# Side-chain changes in a minibinder against a SinR family protein

The target is a bacterial SinR family protein.

Target sequence: MILLISYDLLGHERPSAYEAVKEVIEGSANSWKKPLYSQWFVETTDTVETWSERLKEVMDKGDKLLVIKVQAPYQGWLPKEIWPWLKERV

Starting minibinder sequence: MAEKRFGDLTVVIELAKKEMGIFAEIKLEKNGRRLQRAYLVNKTRDKPSEERIERFAAKLAEILRNQLGASEEDIERVKAFARSLLQ

The predicted pose of the binder on its target:
Amino acid sequence: MILLISYDLLGHERPSAYEAVKEVIEGSANSWKKPLYSQWFVETTDTVETWSERLKEVMDKGDKLLVIKVQAPYQGWLPKEIWPWLKERV
Amino acid sequence: MAEKRFGDLTVVIELAKKEMGIFAEIKLEKNGRRLQRAYLVNKTRDKPSEERIERFAAKLAEILRNQLGASEEDIERVKAFARSLLQ
């Protein structure tokens, strides 16, 4: 299953919050790609709810989080290597 | 890094003290099935509170029960192992 994780870290300790999100995602995902600065595609066996809870633990009041399941169709303008990775896993 | 076996269950817990707090990376294996997860255990580098330790132990128990099918006996032994590492 592929999820899109998207966030907006509006807290006063922005650099440390980005590092914490990175640590949680990289340590918990089976594989991942970053399509945009504040977005991750993750390959996972965990639910949307589990990922939401996991990420909220490292976020602050006022931060925004979206976790959605990726399904075809999808389209965009992203680095070329992301598309075969998605095609093989979606 | 600490590793312990409970029958056919292998549990590896690695604690890392970072600027933002204490992270635990867990690696679990049972019957050829492998899982890895990372959690923020404490928001400071200090010793986590009992509440924080029990929250981590409960998350670990949930994974063991629901995703690896571990026995309740083994789950309680793993929880005790996790507590000993965080005290």
């Amino acid at each position: 299953m592929i999820l899109l994780i998207s966030y907006d870290l509006l807290g006063h300790e922005r650099p440390s919050a980005y590092e914490a999100v990175k640590e949680v995602i990289e340590g918990s995902a089976n594989s991942w790609k970053k399509p945009l600065y504040s977005q991750w595609f993750v390959e996972t066996t965990d639910t949307v709810e589990t990922w939401s809870e996991r990420l909220k633990e490292v976020m602050d009041k006022g931060d925004k989080l979206l976790v959605i399941k990726v399904q075809a169709p999808y389209q965009g303008w992203l680095p070329k290597e992301i598309w075969p990775w998605l095609k093989e896993r979606v | 890094m600490a590793e312990k076996r409970f029958g056919d269950l292998t549990v590896v817990i690695e604690l890392a003290k970072k600027e933002m707090g204490i992270f635990a990376e867990i690696k679990l294996e049972k019957n050829g099935r492998r899982l890895q997860r990372a959690y923020l255990v404490n928001k400071t580098r200090d010793k986590p509170s009992e509440e924080r330790i029990e929250r981590f132990a409960a998350k670990l128990a949930e994974i063991l029960r629901n995703q690896l099918g571990a026995s309740e006996e083994d789950i309680e032994r793993v929880k005790a192992f996790a507590r000993s590492l965080l005290q």

Every structure and every effect on binding described here comes from a calculation, not from an experiment.

## 1. M20Y

M20Y leaves predicted binding about the same. In the starting binder, M20 lies in a loop and rests against the target's helical residues S16 and A20. Tyrosine keeps these contacts, reaches target E19 and hydrogen-bonds to target E23, while binder F23 shifts from target A20 to V24. The extra contacts bring no clear benefit, so the starting sequence remains the working design.

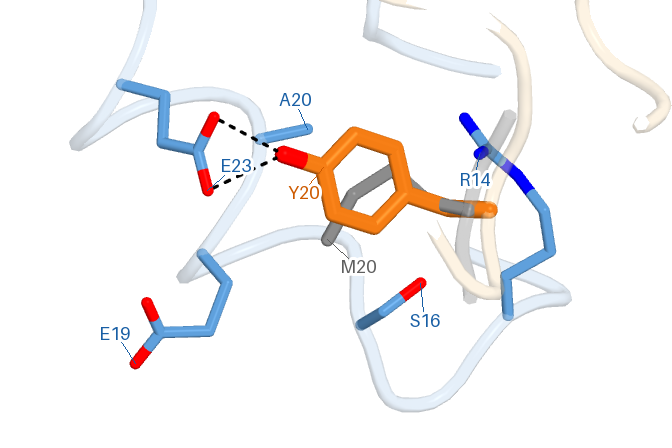
M20Y beside target S16, E19, A20 and E23, with the old side chain in gray, the new one in orange and target residues in blue. Here and below, any dashes link polar atoms that lie close in one sampled model; a bond that most other predictions lack is treated as absent in the text.

## 2. L40Q

With L40Q, predicted binding is much weaker. L40, on the binder's fourth strand, makes a hydrophobic contact with target V58. The glutamine variant cannot be placed on the target with confidence. A likely reason is that its amide would give up water near a nonpolar surface without finding a hydrogen-bond partner.

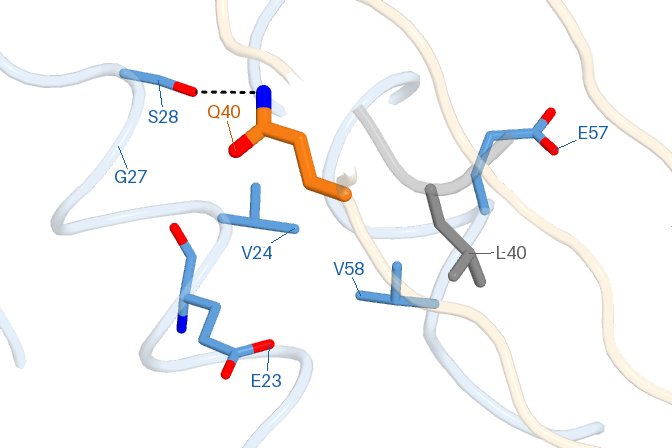
L40Q with target V24, E57 and V58 among its neighbors.

## 3. A38Y

The calculation strongly disfavors A38Y. A38, also on the fourth strand, lies against target G27 and uses its backbone to hydrogen-bond with target S28. No reliable complex emerges with tyrosine. Its broad, rigid ring may keep the strand from approaching the target helix closely enough.

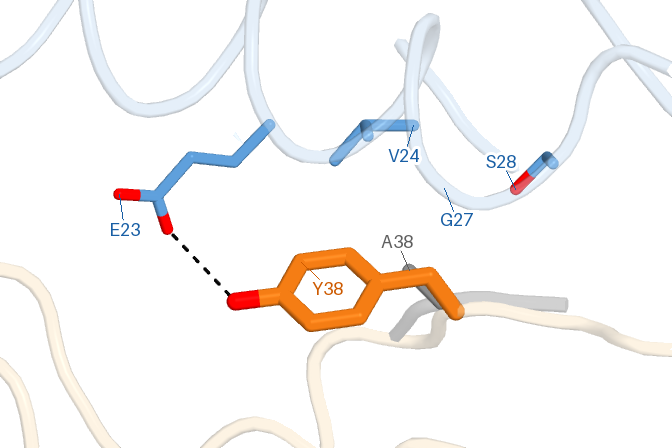
A38Y near target E23, V24, G27 and S28.

## 4. Q36S

Q36S is predicted to be tolerated, with no clear gain. On the binder's fourth strand, Q36 only grazes target E26, G27 and S28. Serine forms a hydrogen bond to the backbone of G27, but such a bond may merely replace one with water. The working design keeps glutamine.

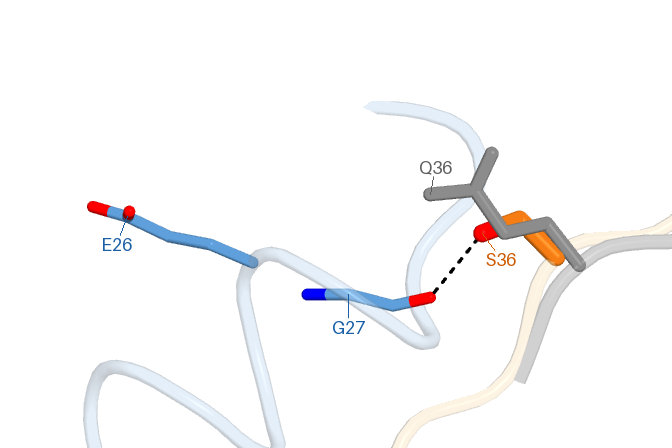
Q36S next to target E26 and G27.

## 5. Q67S

Predicted binding is essentially unchanged by Q67S. Q67, on the binder's first helix, hydrogen-bonds to target D46, whereas the shorter serine has no consistent partner on the target. That bond therefore seems to contribute little.

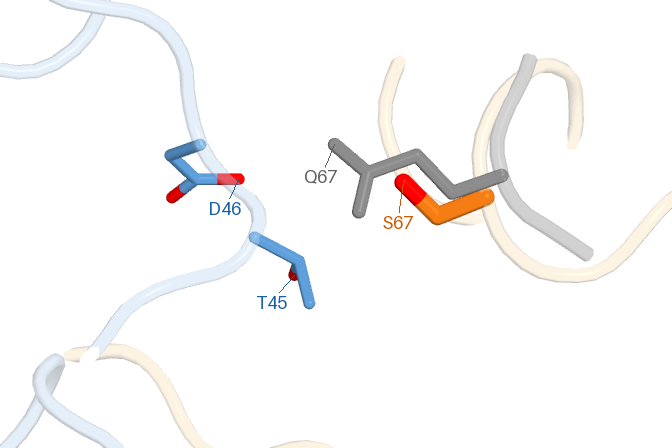
Q67S with target T45 and D46.

## 6. K18E

K18E is predicted to be highly damaging. From the binder's second strand, K18 forms a salt bridge with target E23. With glutamate there, the calculation finds no convincing bound arrangement. Reversing the charge probably carries a double cost, removing an attraction and introducing a repulsion.

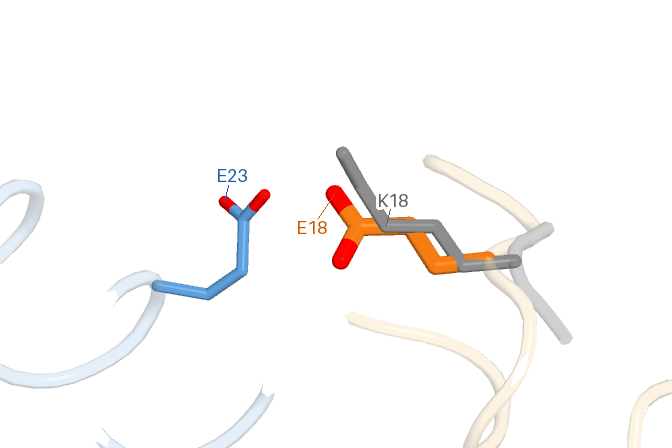
K18E near target E23, with the variant superimposed on the working design's pose.

## 7. Q67N

The calculation is indifferent to Q67N. Asparagine retains the amide of binder Q67 on a shorter side chain, and the hydrogen bond to target D46 fades to a marginal contact. As with serine, the bond appears dispensable. Glutamine stays in place.

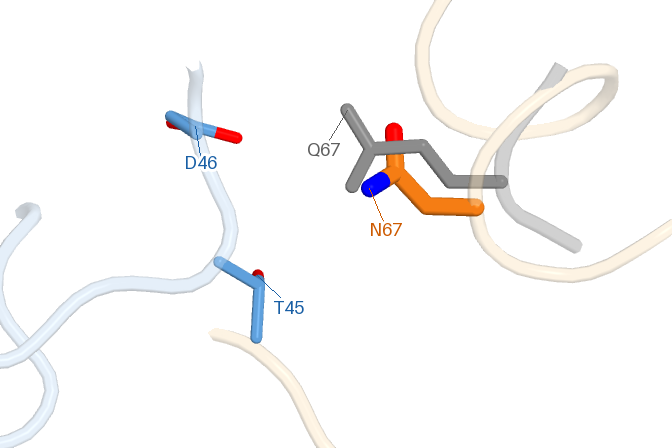
Q67N beside target T45 and D46.

## 8. Q36Y

Q36Y makes predicted binding far weaker. Binder Q36 has only faint contact with target E26, G27 and S28, so lost contacts hardly explain why the tyrosine variant cannot be positioned reliably. The ring may be difficult to accommodate here. A position that contributes little can still restrict the choice of side chain.

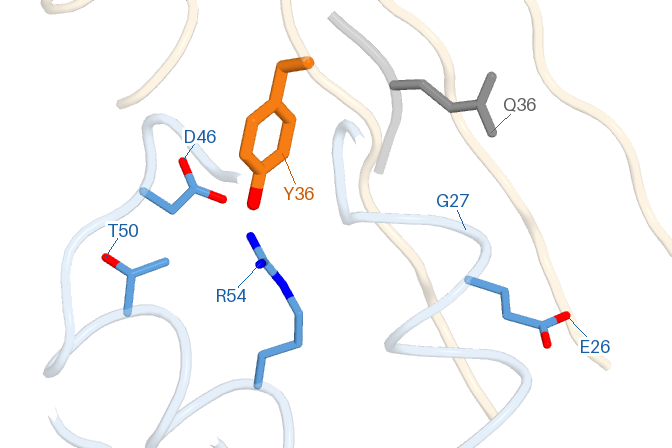
Q36Y overlaid on the working design's pose, with target E26, G27, D46, T50 and R54.

## 9. M20F

M20F is predicted to be neutral. Phenylalanine extends the binder loop's contacts from target S16 and A20 to include E19 and E23, and binder F23 again trades target A20 for V24. Methionine, tyrosine and phenylalanine fare alike, which suggests that the loop has room for a ring but no need of one. M20 is retained.

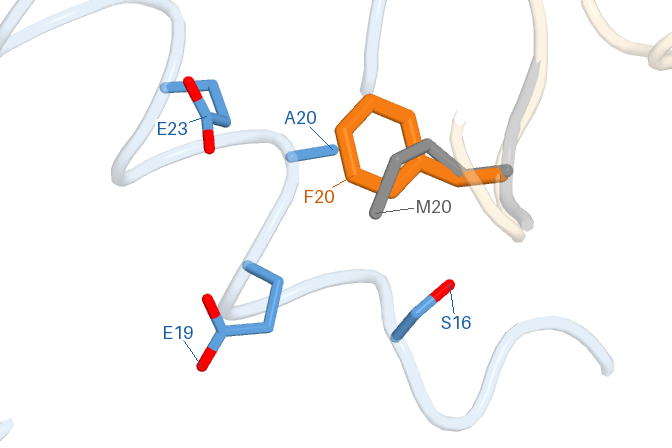
M20F alongside target S16, E19, A20 and E23.

## 10. L40A

With L40A, predicted binding holds about level. Binder L40 sits against target V58, while alanine only brushes V24, E57 and V58. Elsewhere, binder F23 gains contact with target V24, and binder K43 settles against V58 and hydrogen-bonds to the backbone of target M59. These gains may offset the loss. Taken with L40Q, the result suggests that nonpolar character matters more here than size. The working design is unchanged.

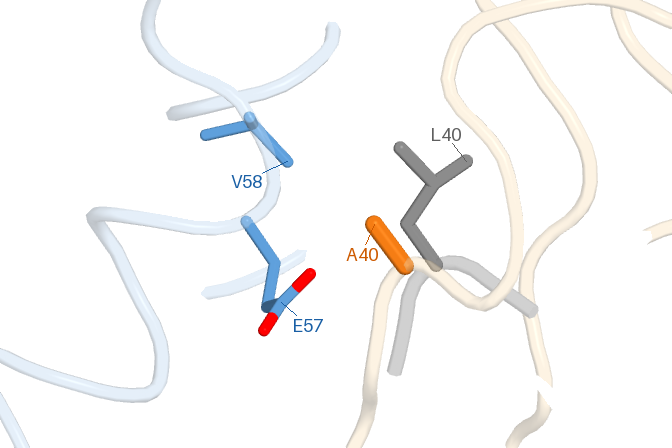
L40A near target E57 and V58.

## 11. K59R

K59R is neither favored nor disfavored by the calculation. On the binder's first helix, K59 scarcely reaches target E57. Arginine lies against E57 and forms a salt bridge, and binder Q67 gains a hydrogen bond to target T45. Because E57 already pairs with binder R52 and R55, another positive partner may add little. The change is not kept.

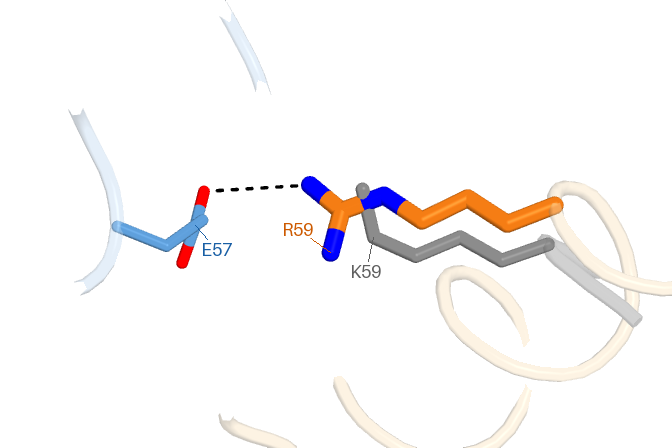
K59R with target E57.

## 12. R37E

Predicted binding is far weaker with R37E. From the binder's fourth strand, R37 rests on target S28, hydrogen-bonds to T45 and forms a salt bridge with D46. It also lies near the target's positive R54, which in principle could welcome an acid. Yet the glutamate variant yields no trustworthy complex, suggesting that the interactions around target D46 matter more than relieving that repulsion.

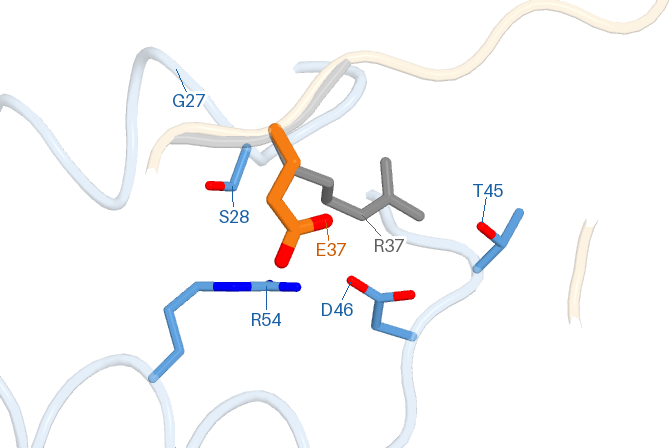
R37E superimposed on the working design's pose, among target G27, S28, T45, D46 and R54.

## 13. Q36R

Q36R is predicted to be tolerated, without advantage. Where binder Q36 makes only glancing contact, arginine lies on target G27 and hydrogen-bonds to the backbone of E26, G27 and A29. The cost of ordering a flexible side chain may cancel those gains. Since both serine and arginine are accepted, tyrosine's problem is more plausibly shape than length. Q36 remains.

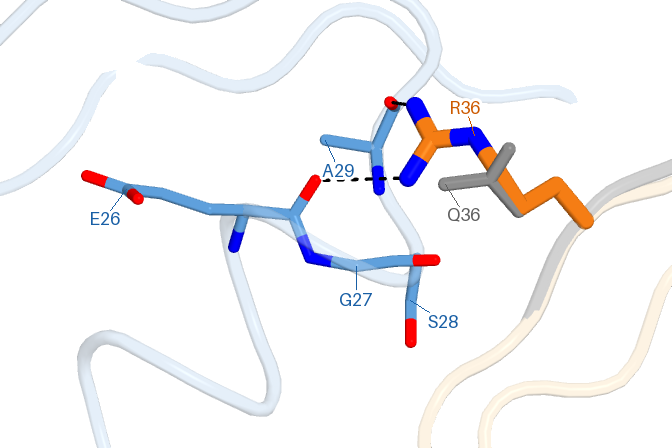
Q36R beside target E26, G27, S28 and A29.

## 14. R55K

R55K has little effect on predicted binding. R55, on the binder's first helix, forms a salt bridge with target E57, and lysine preserves it. Either positive group appears adequate, and the working design keeps arginine.

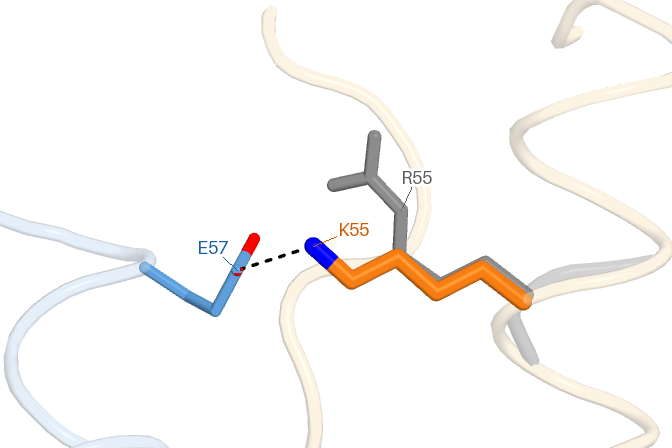
R55K next to target E57.

## 15. F23D

F23D is heavily disfavored by the calculation. On the binder's third strand, F23 lays its ring against target A20 and E23. The aspartate variant has no dependable placement. It probably suffers both from losing a broad nonpolar surface and from bringing a negative charge close to target E23.

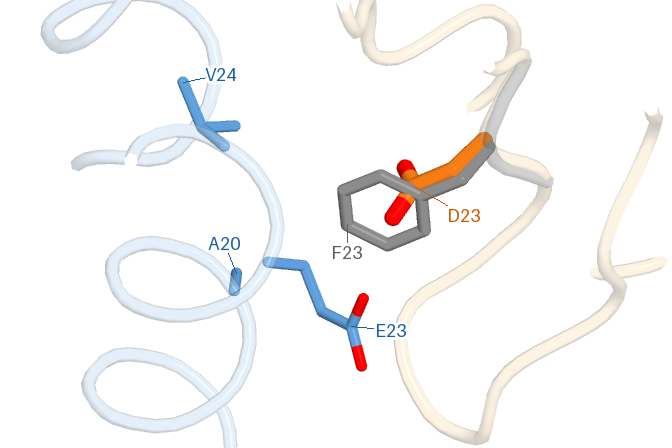
F23D laid over the working design's pose, with target A20, E23 and V24.

## 16. K59F

With K59F, predicted binding is stronger. Binder K59 hardly engages target E57, whereas phenylalanine rests against target R54. Binder Y39 also gains packing and a hydrogen bond with target E57, and binder K43 bonds to the backbone of target M59.

Arginine offers an aromatic ring both a hydrocarbon stem and a flat charged group to lie against. That fit, together with the recruitment of Y39, may explain why phenylalanine helps where the added salt bridge of K59R does not. K59F enters the working design.

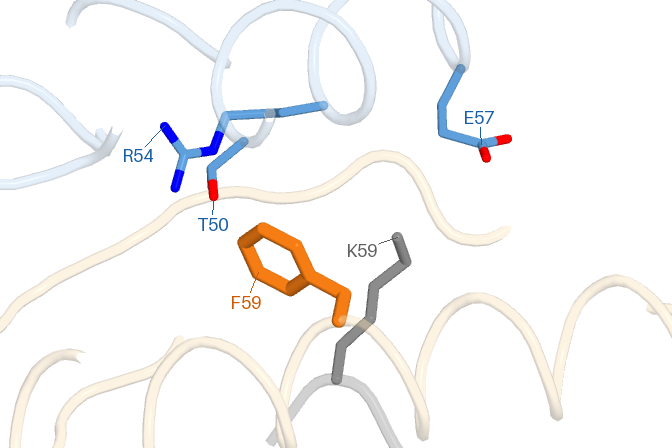
K59F with target T50, R54 and E57.

## 17. A38K

A38K, added to the K59F design, is predicted to be highly advantageous. Like alanine, binder K38 lies against target G27 and hydrogen-bonds through its backbone to G27 and S28. Its side chain also runs along target E23 and forms a salt bridge with it.

The poor result for A38Y therefore does not mean that this position must be small. A slender, flexible lysine can probably pass where a ring cannot, delivering its charge to an acidic partner. The working design now carries A38K+K59F.

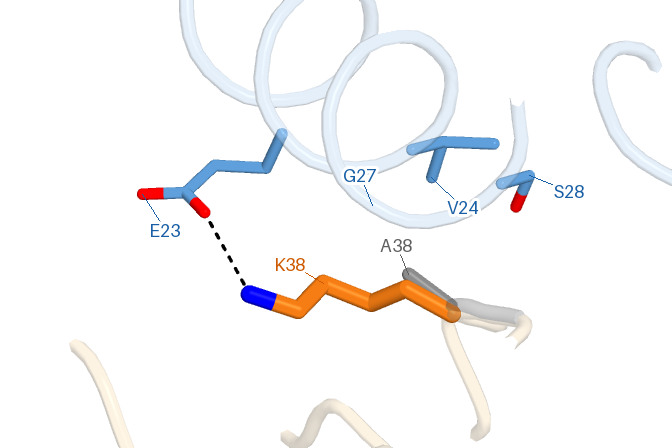
A38K beside target E23, V24, G27 and S28.

## 18. L40P

The calculation favors L40P over the working design. Binder L40 contacts target V58, while proline nestles against V24, E57 and V58. Other binder residues gain contacts too: K18 lies against target E23, Y39 meets target R54, and R52 hydrogen-bonds to the backbone of target E57.

Proline often disrupts strands because it restricts the backbone and lacks an amide hydrogen. Here its compact nonpolar ring may let the surfaces fit more closely, in keeping with the tolerance for alanine and the rejection of glutamine. L40P is carried forward.

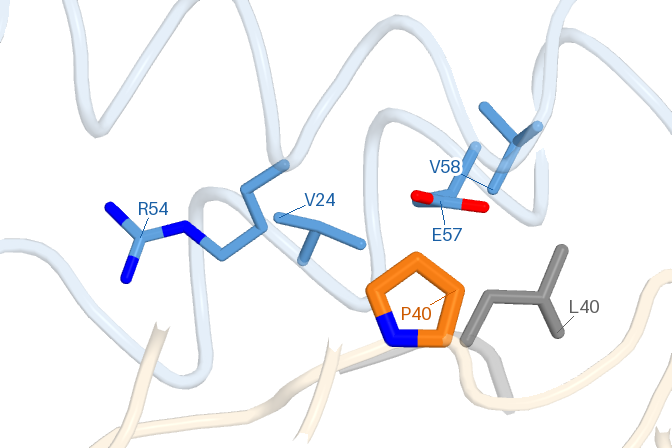
L40P among target V24, R54, E57 and V58.

## 19. R52N

R52N weakens predicted binding relative to the working design. R52, on the binder's first helix, holds target E57 through a salt bridge and a hydrogen bond to its backbone. The shorter, neutral asparagine only skims E57, and binder Y39 loses its own hydrogen bond and packing with that residue. R52 may thus help organize the neighboring contacts as well as supply charge, and it is retained.

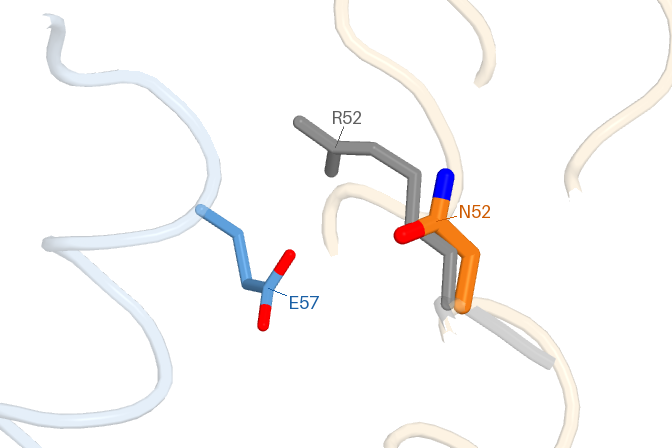
R52N near target E57.

## The final design and what this target wants

The best design in the series is A38K+L40P+K59F. Its interface is modelled with confidence, and its predicted binding is much stronger than that of the starting design.

Final sequence: MAEKRFGDLTVVIELAKKEMGIFAEIKLEKNGRRLQRKYPVNKTRDKPSEERIERFAAFLAEILRNQLGASEEDIERVKAFARSLLQ

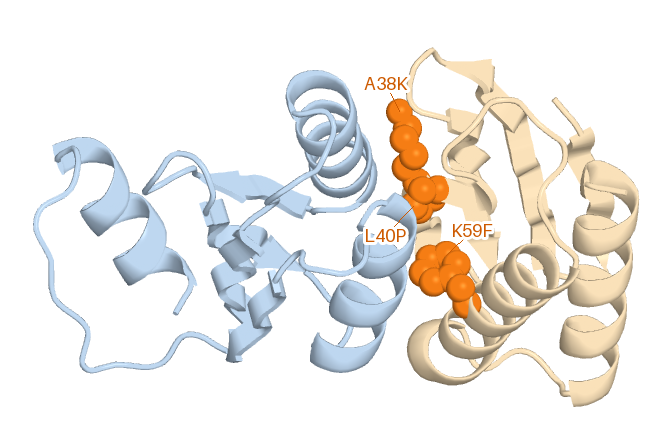
The whole final complex, with the target in pale blue, the binder in pale orange and the side chains of A38K+L40P+K59F as orange spheres.

The predictions favor positive side chains facing the target's acids. Binder K18 and K38 pair with target E23, binder R37 with target D46, and binder R52 and R55 with target E57. Lysine serves as well as arginine at position 55. In the final model, binder K43 also pairs with target D60, although no trial tests that position.

Between these charges, the predictions favor well-fitted nonpolar groups: an aromatic ring at binder position 23 against target A20 and E23, another at position 59 against target T50 and R54, and proline at position 40 against target V24, E57 and V58. The binder's fourth strand, from R37 to P40, is central to the interface, with Y39 lying against target R54 and E57. Binder positions 20 and 67 accept every substitution tried, and position 36 accepts serine or arginine, so an added or lost hydrogen bond is by itself a poor guide.

The calculations argue against acids at binder positions 18, 23 and 37, tyrosine at 36 or 38, glutamine at 40, and replacing R52 with the short, neutral asparagine.